# Mutating a minibinder against a bacterial TIR domain-containing protein

The target is the CD-NTase-associated protein 12/Pycsar effector protein TIR domain-containing protein from a Blastocatellia bacterium, or possibly one domain of it.

Target sequence: MQAQSGAMQSPKDNQELKRLCDEDQSDRTPPKGKSIDLAFIGPRDKARLKRVKELYTQNLLKTANDYDCAATVLQHGQEPEDFLLAHEFWVVAISKGKNDRDTLSLAAASEDRFLMNIGRPQRFGTQLRSEGNGPIMLYPVDGGVSDELRRLMGGHSLAEIKARVAEMNKK

Starting minibinder, 63 residues: MKKDERVSFLVIKDGDKLRVRKLDEDGKLLDESVAKVKDYFVSLDENFNKGSGKLFLSDPPKK

The site includes target helices bearing D68, H76 and M168, a loop around I36, and a strand around L128 that pairs with the binder's fourth strand. All structures and binding effects here are computational predictions, not experimental measurements. Each mutant is built from and compared with the working design, the best one so far.

## K54H

Can histidine stand in for this binder loop lysine?

K54H is predicted to impair binding severely. Lysine forms a salt bridge with target D68, hydrogen-bonds to T72 and rests against Q25 and L106, whereas the mutant cannot be placed reliably. Histidine, shorter and mostly neutral, probably cannot maintain the charge pairing.

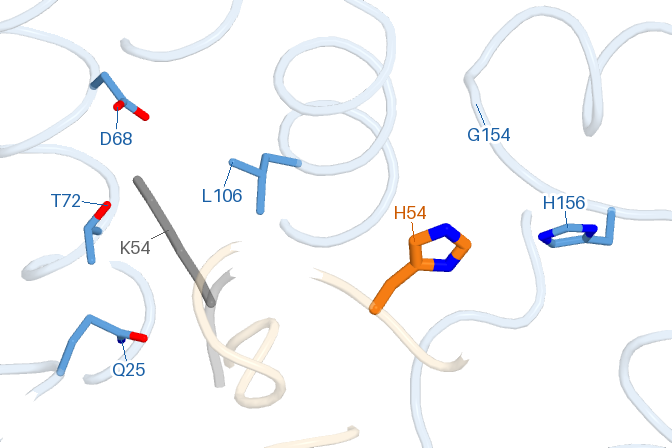
K54H near target Q25, D68, T72 and L106, with the old side chain gray, the new one orange and target residues blue. Here and below, any dashes link polar atoms that lie close in one sampled model; the text counts only contacts that most of the models share.

## L10G

What does removing a side chain from the binder's first strand do?

L10G leaves predicted binding about the same. Leucine's contact with target R164 disappears, as does the packing of binder V11 and I12 against target M168. Binder E46 gains a salt bridge to R164, which may compensate.

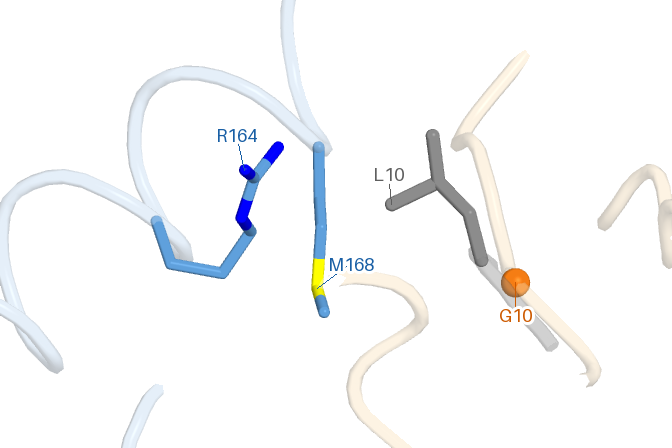
L10G beside target R164 and M168.

## E46Y

How does an aromatic ring fare in place of this loop glutamate?

E46Y comes out level in the prediction. Glutamate touches target H156, while tyrosine lies against R164 and M168. Binder V11 loses its own M168 contact, suggesting an even trade.

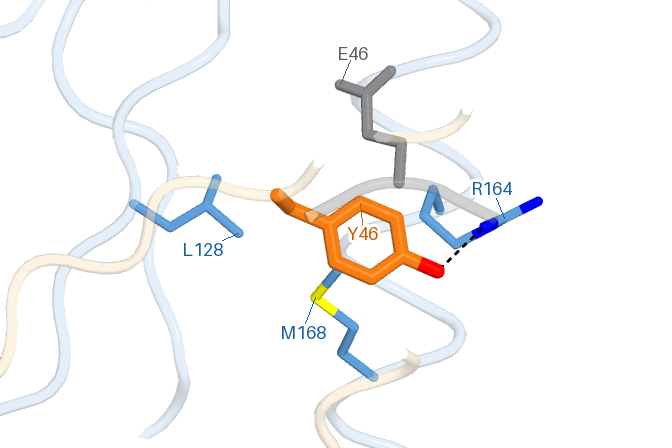
E46Y with target L128, R164 and M168.

## L18F, F41W and K54F

What follows from new aromatic side chains in the second strand, fourth strand and a loop?

Predicted binding is far weaker, with no dependable pose. Previously, binder L18 meets target I136, binder F41 meets target M116 and R129, and binder K54 pairs with target D68. Losing that charge is a plausible cause, but the three effects cannot be separated.

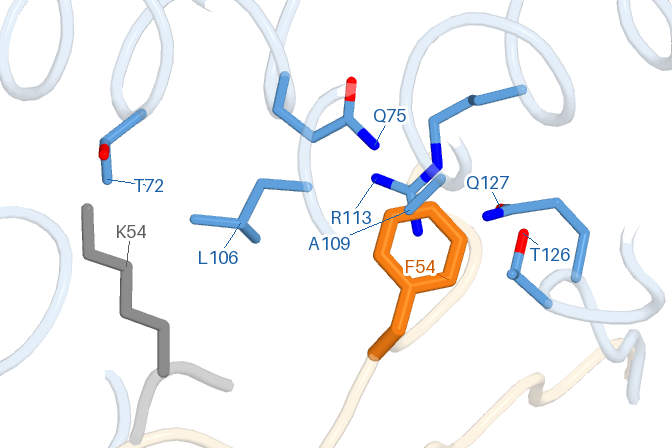
K54F with target T72, Q75 and L106.

## V11D

How does the first strand respond to an acid?

V11D is predicted to weaken binding greatly. Valine sits against target M168, and the mutant finds no convincing placement. A charged carboxylate probably suits that nonpolar neighbor poorly, and aspartate also favors strands less than valine does.

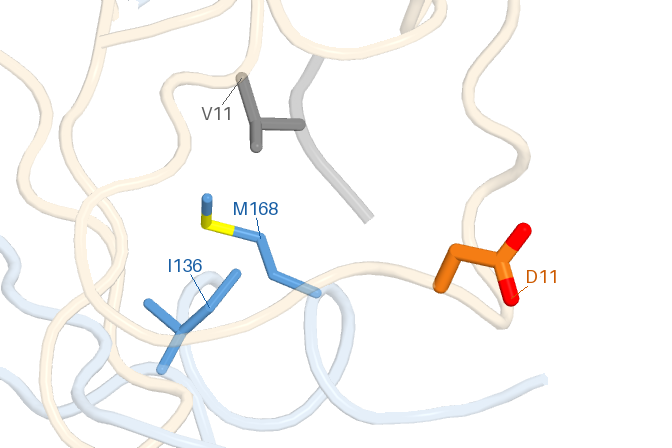
V11D near target I136 and M168.

## K13S

What happens when this first-strand lysine shrinks to serine?

The mutant comes out far behind in the prediction, and its position on the target is uncertain. Lysine hydrogen-bonds to target S130 and the G134 backbone, lies along I136, and shares a backbone hydrogen bond with M168. Serine is probably too short to reproduce the side-chain contacts.

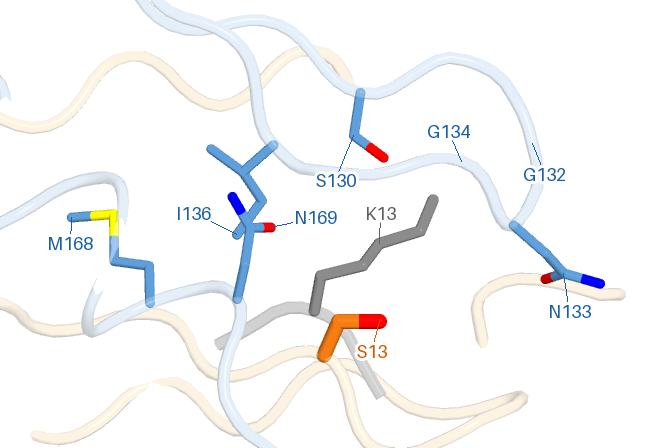
K13S among target S130, G134, I136 and M168.

## K54R

Does it matter which positive side chain occupies this loop position?

K54R is predicted to improve binding and enters the working design. Arginine keeps the salt bridge to target D68, the hydrogen bond to T72 and the Q25 contact, but loses L106. Its broad guanidinium group may engage the polar partners better, though the contacts alone do not establish this.

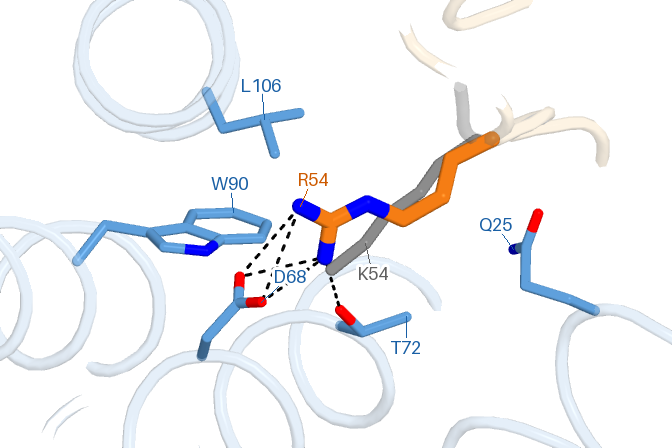
K54R with target Q25, D68, T72 and L106.

## S52T

What does an extra methyl group do in the same loop?

Predicted binding hardly changes with S52T, so serine stays. Threonine settles against target D102, which serine only grazes, while binder S33 loses contact with target P30.

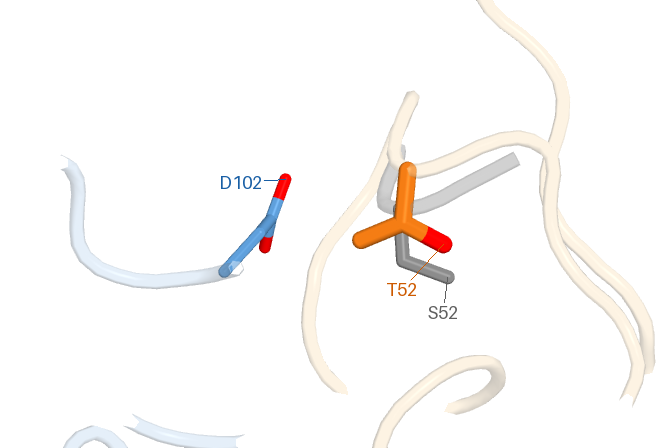
S52T beside target D102.

## G15Q

What comes of giving this loop glycine a side chain?

G15Q makes little predicted difference and is not kept. Both residues merely brush target G132 and N133, and a new contact between binder L10 and target E167 brings no evident benefit.

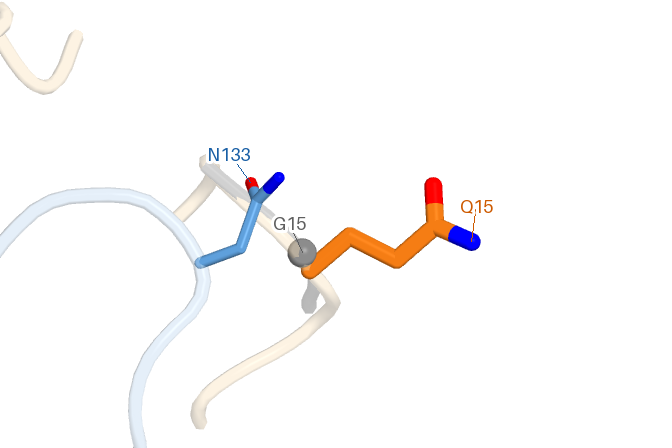
G15Q next to target N133.

## S52L

How does leucine compare with serine at this loop position?

S52L is predicted to weaken binding sharply, leaving no trustworthy pose. Serine sits at the edge of target D102. Since threonine is tolerated, leucine may be too bulky or too nonpolar beside this acid.

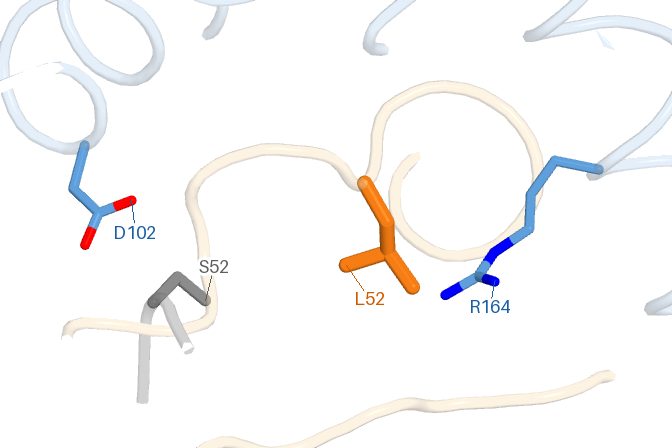
S52L with target D102 and R164.

## F56I

Can a branched side chain replace this fifth-strand ring?

Predicted binding is weaker with F56I. Phenylalanine nestles among target T72, Q75, H76, W90 and L106, and isoleucine loses T72 and W90. Although binder R54 picks up target L106, the smaller side chain probably underfills the pocket.

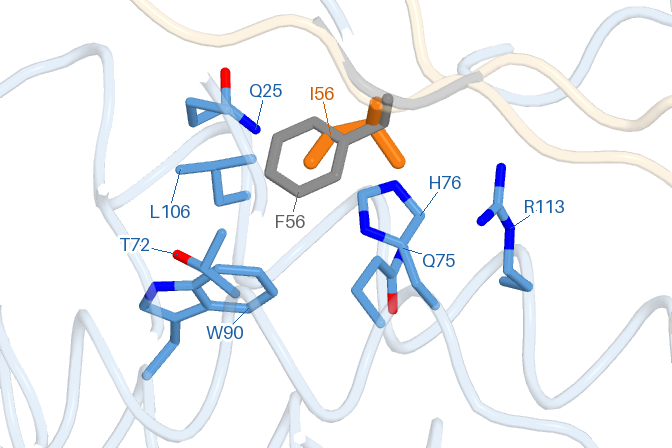
F56I amid target T72, Q75, H76, W90 and L106.

## S43Q

What does a longer polar side chain do on the fourth strand?

S43Q roughly ties with the working design in the prediction and is set aside. Serine's hydrogen bond to target R113 gives way to bonds with Q75 and Q127 and packing against A109. Binder E46 and N47 gain contacts too, while binder L18 loses target I136. Extra contacts need not mean stronger predicted binding.

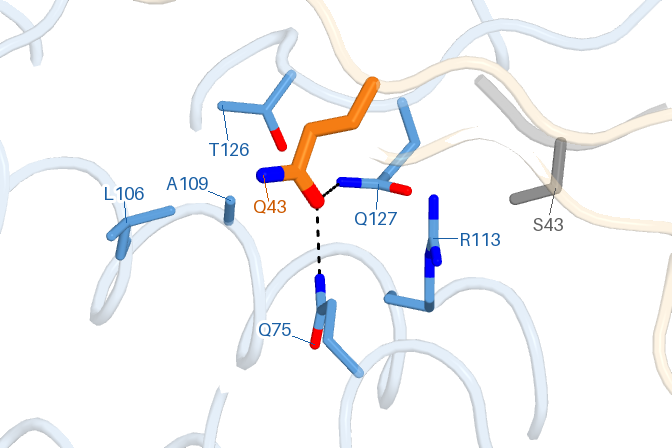
S43Q near target Q75, A109, R113 and Q127.

## F41I

Can a branched side chain replace the ring at this fourth-strand position?

F41I is predicted to strengthen binding and is carried forward. In the working design, phenylalanine no longer has a stable target contact. Isoleucine reaches target M116, and binder Y40 gains target I136. Isoleucine's preference for strands may help seat this segment.

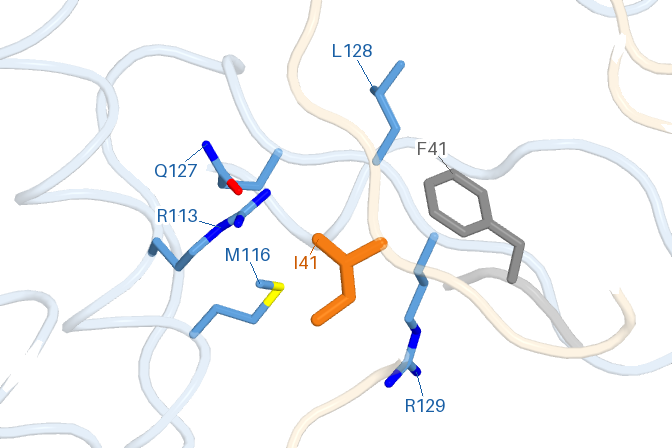
F41I with target M116 and R129.

## D39A, L44I and L57W

What results from changing a loop and the fourth and fifth strands together?

This mutant falls far behind in the prediction and has no reliable placement. Beforehand, binder D39 hydrogen-bonds to the target G132 backbone. Binder L44 pairs with target T126 and touches L128, I161 and R164. Binder L57 bonds through its backbone to target R28 and H76 while resting on I36 and L38. A lost hydrogen bond, altered branching or tryptophan's bulk could each contribute.

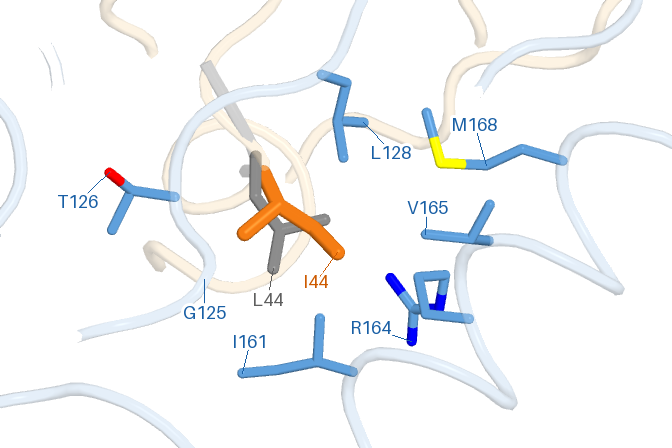
L44I among target T126, L128, I161 and R164.

## K36D, S43T and P60K

How do a third-strand charge reversal, a fourth-strand threonine and a fifth-strand lysine combine?

Together they come out ahead in the prediction, and all three are kept. Binder T43 lies against target R113 and R129, replacing serine's hydrogen bonds to R113 and Q127. Binder position 36 only skims the target, and position 60 has no lasting contact before or after.

The strand pairing also shifts: binder Y40 switches its backbone partner from target S130 to G132, which binder D39 releases. Binder F9 gains a backbone hydrogen bond to target R164. The rearrangement may explain the gain, but no single mutation can be credited.

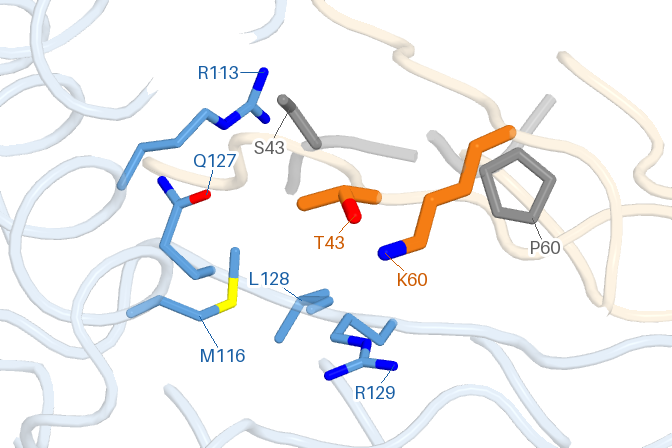
S43T and P60K with target R113, M116, Q127 and R129.

## V37S

What happens when this loop valine turns polar?

Predicted binding is essentially unchanged, and V37S is not adopted. Either residue only grazes target L38 and G132. Binder K13, A35 and Y40 gain contacts, while binder V11 loses target M168.

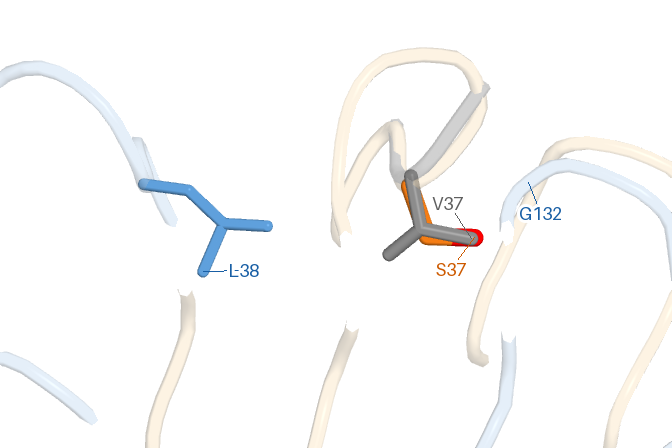
V37S near target L38 and G132.

## The final design and what the target favors

The best design carries K36D, F41I, S43T, K54R and P60K, and its predicted binding is far stronger than the starting design's.

Final sequence: MKKDERVSFLVIKDGDKLRVRKLDEDGKLLDESVADVKDYIVTLDENFNKGSGRLFLSDKPKK

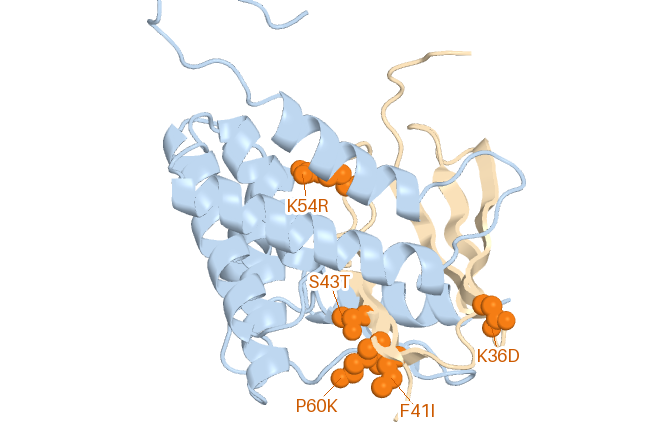
The final complex, with the target pale blue, the binder pale orange and side chains that differ from the start as orange spheres.

The predictions favor a long, positive side chain at binder position 54, preferably arginine, facing target D68 and T72. They also favor phenylalanine at 56 against target W90, lysine at 13 reaching target S130, and nonpolar valine at 11 beside target M168.

Along the fourth strand, they favor isoleucine at 41, with threonine at 43 supported only in combination. In the confidently modelled final interface, the backbones of binder Y40, V42, L44 and E46 pair with target G132, S130, L128 and T126, respectively.

Binder positions 10, 15, 37 and 46 tolerate the mutations tried. The predictions argue against histidine at 54, aspartate at 11, serine at 13, isoleucine at 56, and leucine in place of a small polar residue at 52.